# Mutating a minibinder against an Actinomycetota aminotransferase

The target is an aminotransferase class I/classII large domain-containing protein from Actinomycetota.

Target sequence: METISLARGVPAPECIPVEELADCARAAVQRDGTTVLSYGPVGGYQPLREWIAERHGVEPSRVLVTNGSLQGLAFLADRFAGARVVVEQPTYDRPLKLLAARGVDVTAVPMDDDGLDLDALAKALDAGPKPAFVYTIPTFQNPSGRTLGVERRKQLVEIARERDLLVLEDDPYGLVRFEGDRPPTLFELDGGEQVVYSSSFSKTIAPGLRVGYFVLPQALDAELEALAVSTYITPVLLGQATVFEFLRRGNFEPNLERVRELLRARRDAMIDALEQELPSATWSRPQGGYFVWLELPQEVGDAPGVAFVPGTDFGGAPNTVRLAFSYVSPDEIREGVRRLSAAVSARGEVAAAGPASRGYAT

Starting binder sequence: MSDYDDEDEAELAYINSPEYLAAMREFFRLFDSGVPVGDGDEDDEQYGGLTESQIIRFSQYINAPQPEEASQFLRDLQ

Here is the predicted structure of the unmutated complex.
């Protein structure tokens, strides 16, 4: 019996526009091959930088293209080795591992249904030295699925300005929205003063191309200019030029709509299965992104035939689980949730919890 | 444990290796020193203690498959 993975936060094979990308890669080499196949410039492939800059309303010099967003995060962690950084609780585990390896003092701040708790943030900022930055995933948060509300976004930008505080906004999921209105990014509200915006084409085109980027604050002092230079790590232009060709052809928005439809169906399959199989648990109802955050009545153990990520890997409570709906088919999602339900029942803990255990909006 | 597959796990192990971390500490030590290192092209822009050409070459080394190459590159800058 093959194990069903609800652990992997990667796009399903059907989300990847393989044929279009193959043609784009060939065309990019044919059109610009001496640039594309040579050593990379600082900042990345210039036409891609210009495309990103126009989309964000900034000059191209403020755009740094990286070999995926993880590499950009690693460079920031290297730059601020030994400093203090504030993160959300729970949060994406890759930054936590990068920061820990570099001796960074990490302060985790809780969230509620409206995202990052700003009173708790203010207390954390007051309780120690000024952090090098605050790391936040404000839209379809990995792993919690929570989205920072519009009024809190405005307040967070105000806090950042008042305290001269750098905010790293990590936004890999914001374009993967199935319904509801898009909130403004922190970068948009900030006007490019205190916010570094991080995203990638991994969730919207293909992760294997390894194309992420930063959009830097408008006013840079010497330290921020040093940071900008220190985060540039891209000699590999082929993936970037392939992405640019895909964008130049006008393929991005139609592909994004196709990806949204595929993932909406998978989200629906998971929510329906959770309602049927785990009515005593609480779970998020995401309007986008890749994840459902599941809260069980007790700690979860191993579940035969289904893989998932324990919430403790992200700094969450022992009874929490991240379920990814992005990778496997809707039928595999239904069966995976059924297998999880069977494992929960086998522990003798699936007493009917109360009627209020059905889930909550994110 | 996270969003990664086997490739991502190998990347994480590489960028967290003791040799890679030592190379990055030395990179920022040189960068922060404010004194250019080595023989840059006369038209080459300066960024702290390193030239643009040296930053580009270092970026290429930190994308190398072996952490020791990044450490050796920084030692060779003298």
């Amino acid at each position: 019996m093959e194990t069903i993975s609800l652990a992997r936060g990667v796009p399903a094979p059907e989300c990847i526009p393989v044929e279009e990308l193959a043609d784009c890669a060939r065309a990019a080499v044919q059109r610009d091959g001496t640039t594309v196949l040579s050593y990379g410039p600082v900042g990345g492939y210039q036409p891609l930088r210009e495309w990103i800059a126009e989309r964000h309303g900034v000059e191209p010099s403020r755009v740094l293209v990286t070999n995926g967003s993880l590499q950009g995060l690693a460079f920031l962690a290297d730059r601020f080795a030994g400093a203090r950084v504030v993160v959300e609780q729970p949060t994406y585990d890759r930054p936590l591992k990068l920061l820990a390896a570099r001796g960074v003092d990490v302060t985790a701040v809780p969230m509620d249904d409206d995202g990052l708790d700003l009173d708790a943030l203010a207390k954390a900022l007051d309780a120690g030295p000024k952090p090098a930055f605050v790391y936040t995933i404000p839209t379809f948060q990995n792993p919690s699925g929570r989205t920072l509300g519009v009024e809190r976004r405005k307040q967070l930008v105000e806090i950042a300005r008042e305290r001269d505080l750098l905010v790293l906004e990590d936004d890999p999921y914001g374009l993967v929205r199935f319904e509801g209105d898009r909130p403004p990014t922190l970068f948009e509200l900030d006007g490019g003063e205190q916010v570094v915006y991080s995203s990638s084409f991994s969730k919207t085109i293909a992760p294997g191309l390894r194309v992420g980027y930063f959009v830097l604050p408008q006013a840079l002092d010497a330290e921020l200019e040093a940071l900008a230079v220190s985060t540039y790590i891209t000699p590999v232009l082929l993936g970037q030029a392939t992405v640019f060709e895909f964008l130049r052809r006008g393929n991005f928005e139609p592909n994004l709509e196709r990806v949204r439809e595929l993932l909406r169906a998978r989200r629906d399959a998971m929510i329906d299965a959770l309602e049927q199989e785990l009515p005593s648990a609480t779970w998020s109802r995401p309007q986008g992104g890749y994840f459902v955050w599941l809260e069980l009545p007790q700690e979860v153990g191993d579940a035969p035939g289904v893989a998932f990520v324990p919430g403790t890997d992200f700094g969450g409570a022992p009874n929490t689980v991240r379920l990814a709906f992005s990778y496997v088919s809707p039928d595999e999602i239904r069966e995976g949730v059924r297998r999880l339900s069977a494992a929960v029942s086998a522990r003798g803990e699936v007493a009917a919890a109360g009627p209020a255990s059905r889930g909550y909006a994110t | 444990m996270s969003d990664y597959d086997d490739e991502d796990e190998a990347e994480l192990a590489y960028i967290n290796s003791p040799e890679y971390l030592a190379a990055m500490r030395e990179f920022f030590r040189l960068f922060d020193s404010g004194v250019p290192v080595g023989d840059g092209d006369e038209d080459d822009e300066q960024y702290g203690g390193l030239t643009e050409s040296q930053i580009i070459r270092f970026s290429q080394y930190i994308n190398a498959p072996q952490p020791e190459e990044a450490s050796q590159f920084l030692r060779d800058l003298q």

Every structure and binding effect described here is computed, not measured.

## Mutant 1: D3T+E52L

Binder residues D3 (helix 1) and E52 (helix 3) have no stable contact with the target. Is D3T+E52L predicted to retain, exceed or fall short of the binding of the starting sequence, our first working design?

Result: It is predicted to fall short, and cannot be placed reliably on the target. Both mutations remove a negative charge, but the contacts offer no explanation.

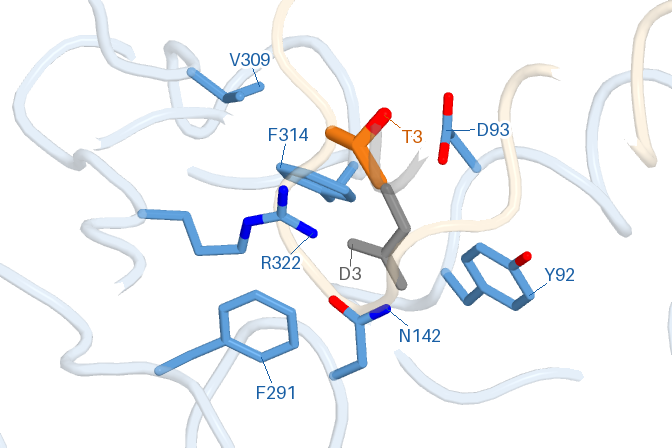
D3T overlaid on the earlier pose near target Y92, D93 and R322, with the old side chain gray, the new one orange and target residues blue. Each close-up shows one of several predicted models, with close polar atoms joined by dashes; only those that persist from model to model count as bonds in the text.

## Mutant 2: F73Y

Binder F73, in helix 4, makes no lasting target contact. Can F73Y out-bind the working design?

Result: No, its predicted binding is weaker, and its position is uncertain. No interface contact accounts for the effect of the added hydroxyl.

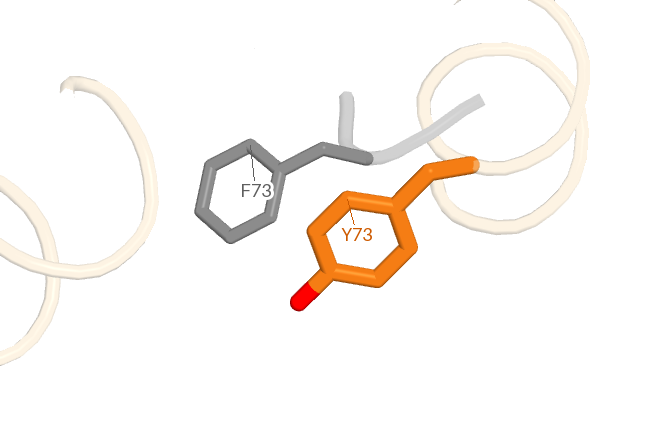
F73Y overlaid on the earlier pose, with no target residue near enough to draw.

## Mutant 3: M24K+N63E

Binder M24 (helix 2) rests against target D78, while N63 (helix 3) grazes target T234. Is it true that M24K+N63E binds more poorly than the working design?

Result: Yes, according to the prediction, which finds no dependable arrangement. Lysine might pair with D78, but burying either new charge could be costly.

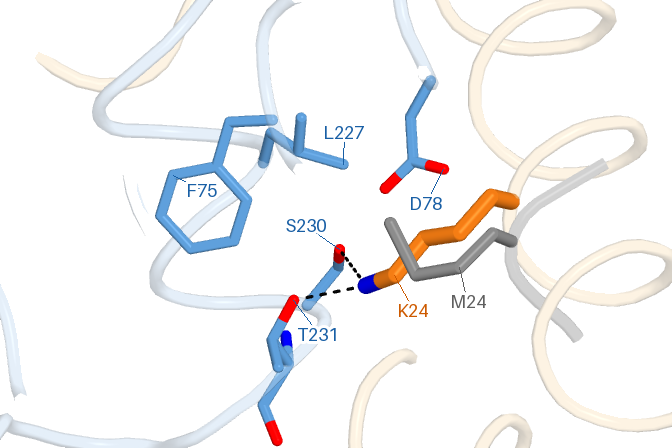
M24K with target F75, D78 and L227.

## Mutant 4: L12E+L21E

Binder L12 (helix 1) lies against target R94, K97 and L98, and L21 (helix 2) against target R102. What is the expected effect of L12E+L21E?

Result: It is expected to diminish binding, with no clear docking position. Despite the positive charges nearby, the leucines probably supply nonpolar contact with L98 and the arginine and lysine stems that glutamate cannot replace.

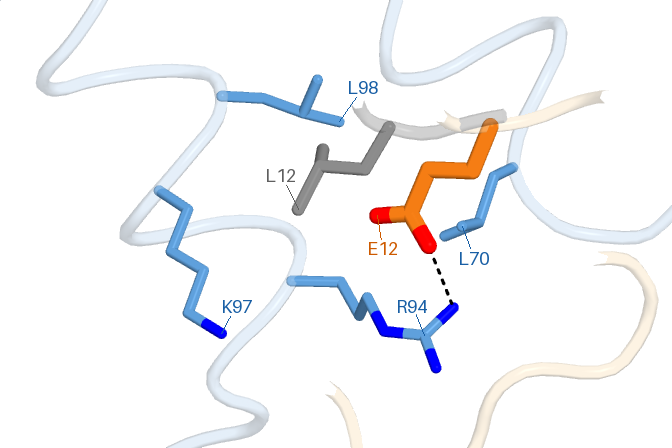
L12E with target L70, R94, K97 and L98.

## Mutant 5: E11M+D32E

Binder E11 (helix 1) forms a salt bridge with target R210, and D32 (helix 2) another with target R79. Would E11M+D32E lose grip on the target?

Result: Yes, its modelled grip loosens, and its placement is unreliable. Methionine cannot form a salt bridge, and the longer glutamate may fit R79 poorly. Either could be responsible.

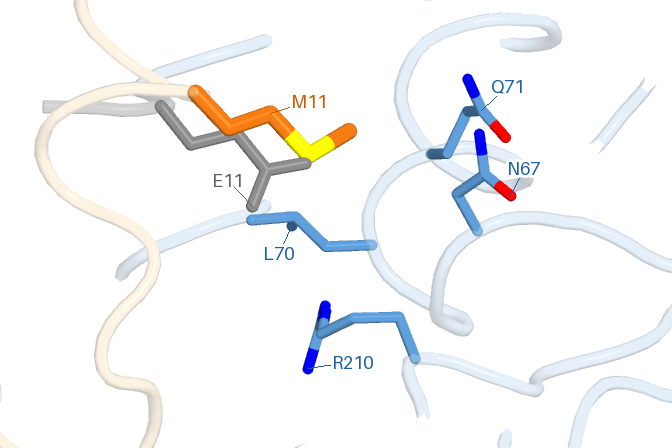
E11M with target L70, Q71 and R210.

## Mutant 6: D32Q

Binder D32 pairs with target R79. Does D32Q cost any binding?

Result: Yes, predicted binding drops, again without a trustworthy complex. The aspartate's charge or short reach probably matters, although even the remote F73Y unsettles this design.

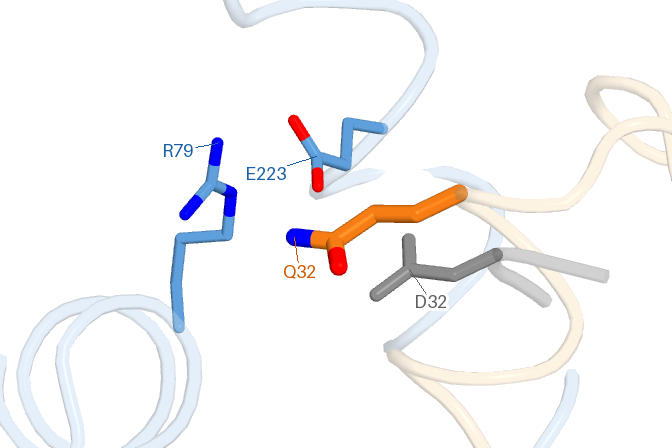
D32Q with target R79 and E223.

## Mutant 7: L21I

Binder L21 leans on target R102. Does L21I retain, exceed or fall short of the working design's binding?

Result: It is predicted to exceed it by far, and becomes the working design. I21 contacts both A101 and R102. Binder N16 leaves A101, but helix 1 gains elsewhere: D5 hydrogen-bonds to the target's G9 backbone, D6 pairs with target R8, and E7 meets target P207. Isoleucine's branching nearer the backbone may seat the binder better while keeping this position nonpolar.

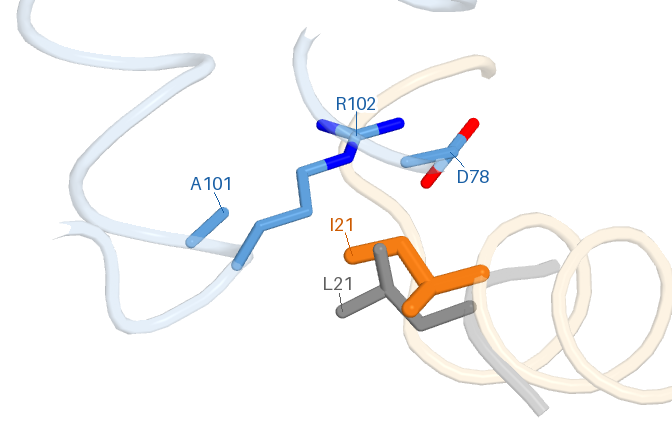
L21I with target D78, A101 and R102.

## Mutant 8: D8E+S59F

Binder D8 (helix 1) touches target L70 and forms a salt bridge with R94. Binder S59 (helix 3) only brushes target Y232 and I233. Can D8E+S59F out-bind the working design?

Result: Yes, it is predicted to, and both mutations are kept. The binder shifts, with F59 settling against target F75, S230 and I233, while E8 only grazes L70 and R94. Binder N16, Y47 and I55 gain contacts with target A101, E225 and V229, respectively, and binder Y4 and D5 lose hydrogen bonds. An aromatic ring covering a hydrophobic patch is a plausible cause, though neither mutation is tested alone.

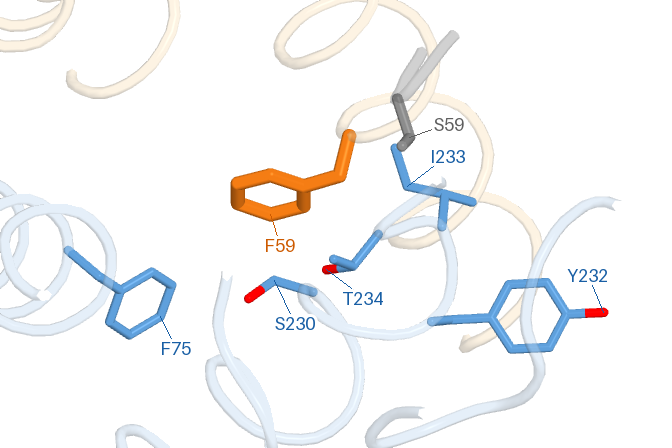
S59F with target F75, S230 and I233.

## Mutant 9: E7K+I21N

Binder E7 (helix 1) lightly touches target R210, and I21 sits against target A101 and R102. Is it true that E7K+I21N binds more poorly than the working design?

Result: Yes, predicted binding is far weaker. K7 has no stable contact, and N21 trades packing for a hydrogen bond to R102. Lost nonpolar contact, repulsion between K7 and R210, or both may outweigh that bond.

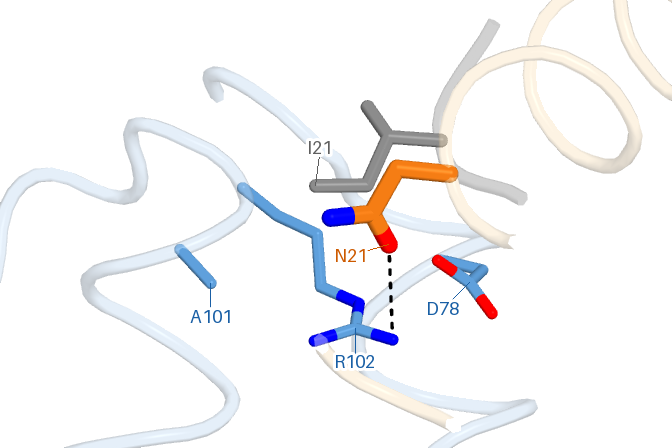
I21N with target D78, A101 and R102.

## Mutant 10: F28M+E52K

Binder F28 (helix 2) covers target F75, D78 and R79, while E52 skims target V229. What is the expected effect of F28M+E52K?

Result: It is expected to have little effect, so the working design stays. M28 covers the same residues, and K52 makes no lasting contact. A large nonpolar side chain seems sufficient at 28, with or without a ring.

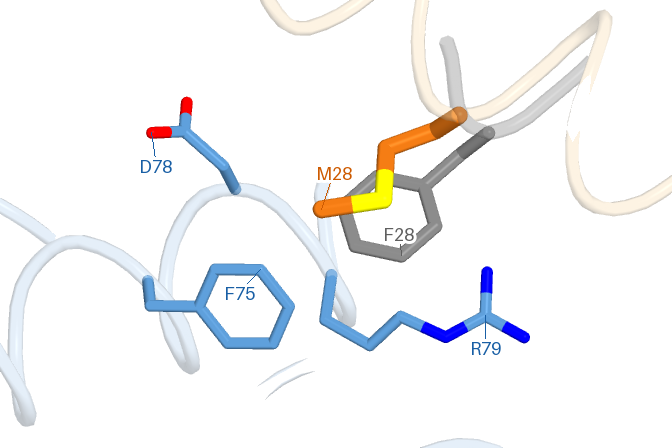
F28M with target F75, D78 and R79.

## Mutant 11: F28D+I56W

Binder F28 rests on target F75, D78 and R79, and I56 (helix 3) on target Y232. Would F28D+I56W lose grip?

Result: Yes, its computed grip loosens. D28 forms a salt bridge with R79, and W56 reaches target Y39, Y232 and I233, but binder Y47 loses target E225. Uncovering F75 and placing an acid near D78 may cost more than the bridge returns, though the bulky tryptophan could also be responsible.

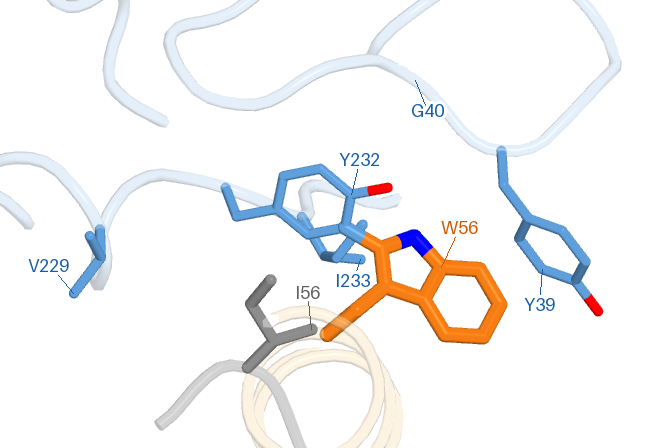
I56W with target Y39, Y232 and I233.

## Mutant 12: N63S

Binder N63 now lies against target I233. Does N63S cost any binding?

Result: No, predicted binding roughly holds, and the working design is unchanged. The shorter serine only grazes I233, and binder Y47 loses target E225, suggesting that neither contact is essential.

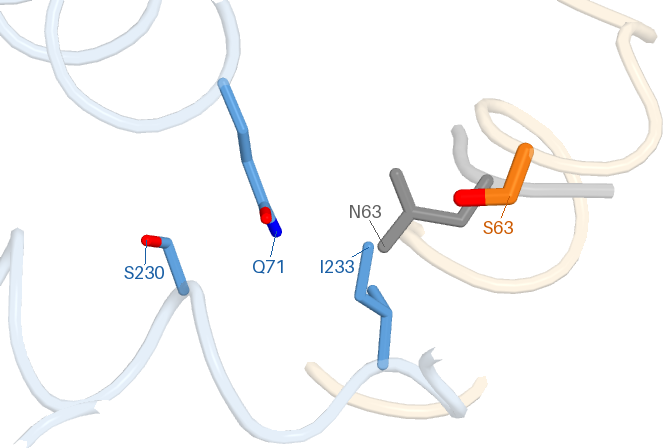
N63S with target Q71, S230 and I233.

## Mutant 13: I15F+E52A

Binder I15 (helix 1) contacts target A74 and L98, and its backbone hydrogen-bonds to R102. Binder E52 skims target V229. Does I15F+E52A retain, exceed or fall short of the working design's binding?

Result: It is predicted to exceed it, and both mutations carry forward. F15 lies against L70, Q71 and A74 and keeps the backbone bond. A52 has no stable contact, while binder F31 gains target E225. The ring probably fills the space along this target helix better, although E52A may contribute.

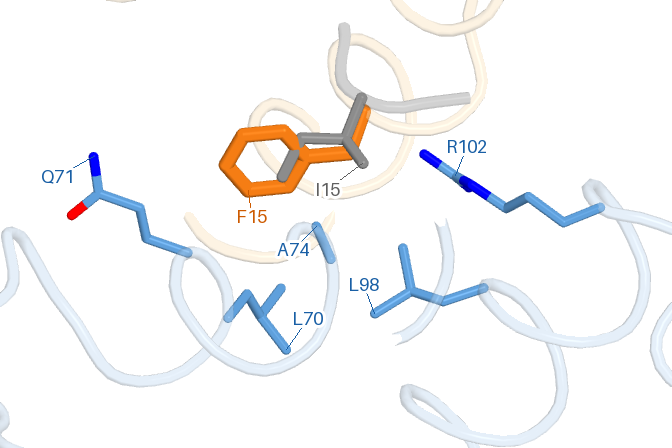
I15F with target L70, Q71, A74, L98 and R102.

## Mutant 14: F15Q

Binder F15 spans target L70, Q71 and A74, with a backbone bond to R102. Can F15Q out-bind the working design?

Result: No, it falls short in the prediction. Q15 keeps only A74 and the backbone bond. Binder E8 also loses a salt bridge with target R94, and F31 leaves target E225. This single mutation supports the idea that position 15 needs nonpolar bulk.

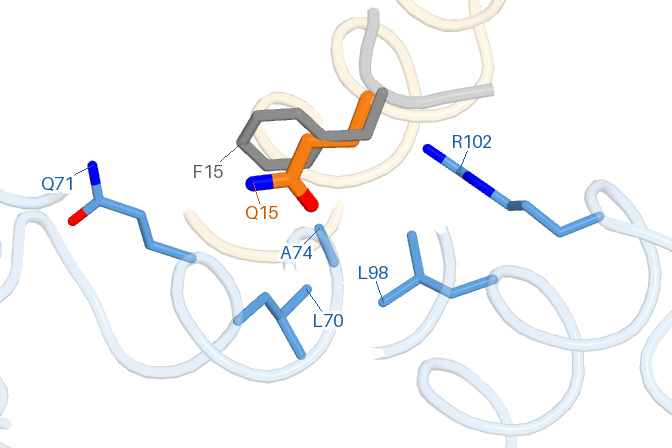
F15Q with target L70, Q71, A74 and R102.

## Mutant 15: I21R+F28Y

Binder I21 touches target R102, and F28 covers target F75, D78 and R79. Is it true that I21R+F28Y binds more poorly than the working design?

Result: Yes, modelled binding is weaker. R21 contacts A101 and R102 and hydrogen-bonds to the A101 backbone, but brings like charges together. Y28 keeps D78 and R79 and loses F75. Either the repulsion or the lost aromatic contact could explain the decline.

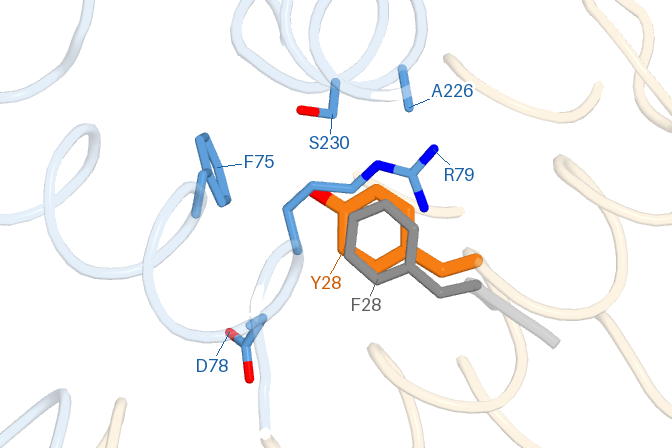
F28Y with target F75, D78 and R79.

## Mutant 16: D5E+E7Y

In binder helix 1, D5 brushes target V10 and R94, and E7 brushes target R210. What is the expected effect of D5E+E7Y?

Result: Binding is expected to stay about the same, and neither mutation is kept. E5 grazes target R8 and V10, while Y7 lies against P207, G208 and R210. Added contact with this loop apparently brings little benefit.

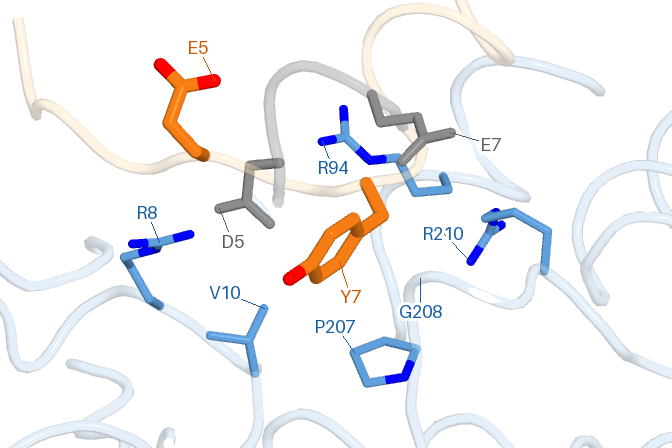
D5E+E7Y with target R8, V10, P207, G208 and R210.

## The final design

The best design is mutant 13, carrying D8E+I15F+L21I+E52A+S59F. It is predicted to bind far better than the start, with a confidently modelled interface.

Final binder sequence: MSDYDDEEEAELAYFNSPEYIAAMREFFRLFDSGVPVGDGDEDDEQYGGLTASQIIRFFQYINAPQPEEASQFLRDLQ

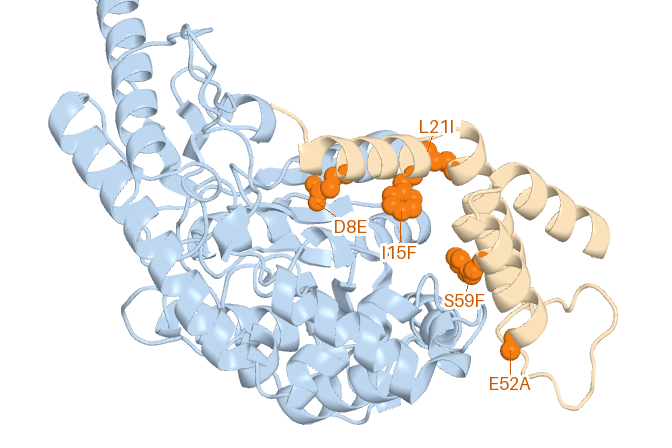
The whole final complex, with the target pale blue, the binder pale orange and side chains that differ from the start as orange spheres.

## What this target wants

The predictions favor nonpolar side chains against the target's helices. Binder position 15 suits phenylalanine over target L70, Q71 and A74, and position 21 suits isoleucine beside target R102. Position 28 takes phenylalanine or, apparently, methionine over target F75, while F59 covers target F75 and I233. Binder L12, M24, F31, I55 and I56 extend this surface.

Around it, the favored design pairs acids with target arginines: E8 and E9 with R94, E11 with R210, and D32 with R79. Binder positions 5, 7, 52 and 63 appear to tolerate some substitutions.

The predictions disfavor glutamine at 15 or 32. Though tested only in paired mutations, polar or charged replacements at 12, 21, 24 and 28 also look best avoided, even where they offer a new hydrogen bond or salt bridge.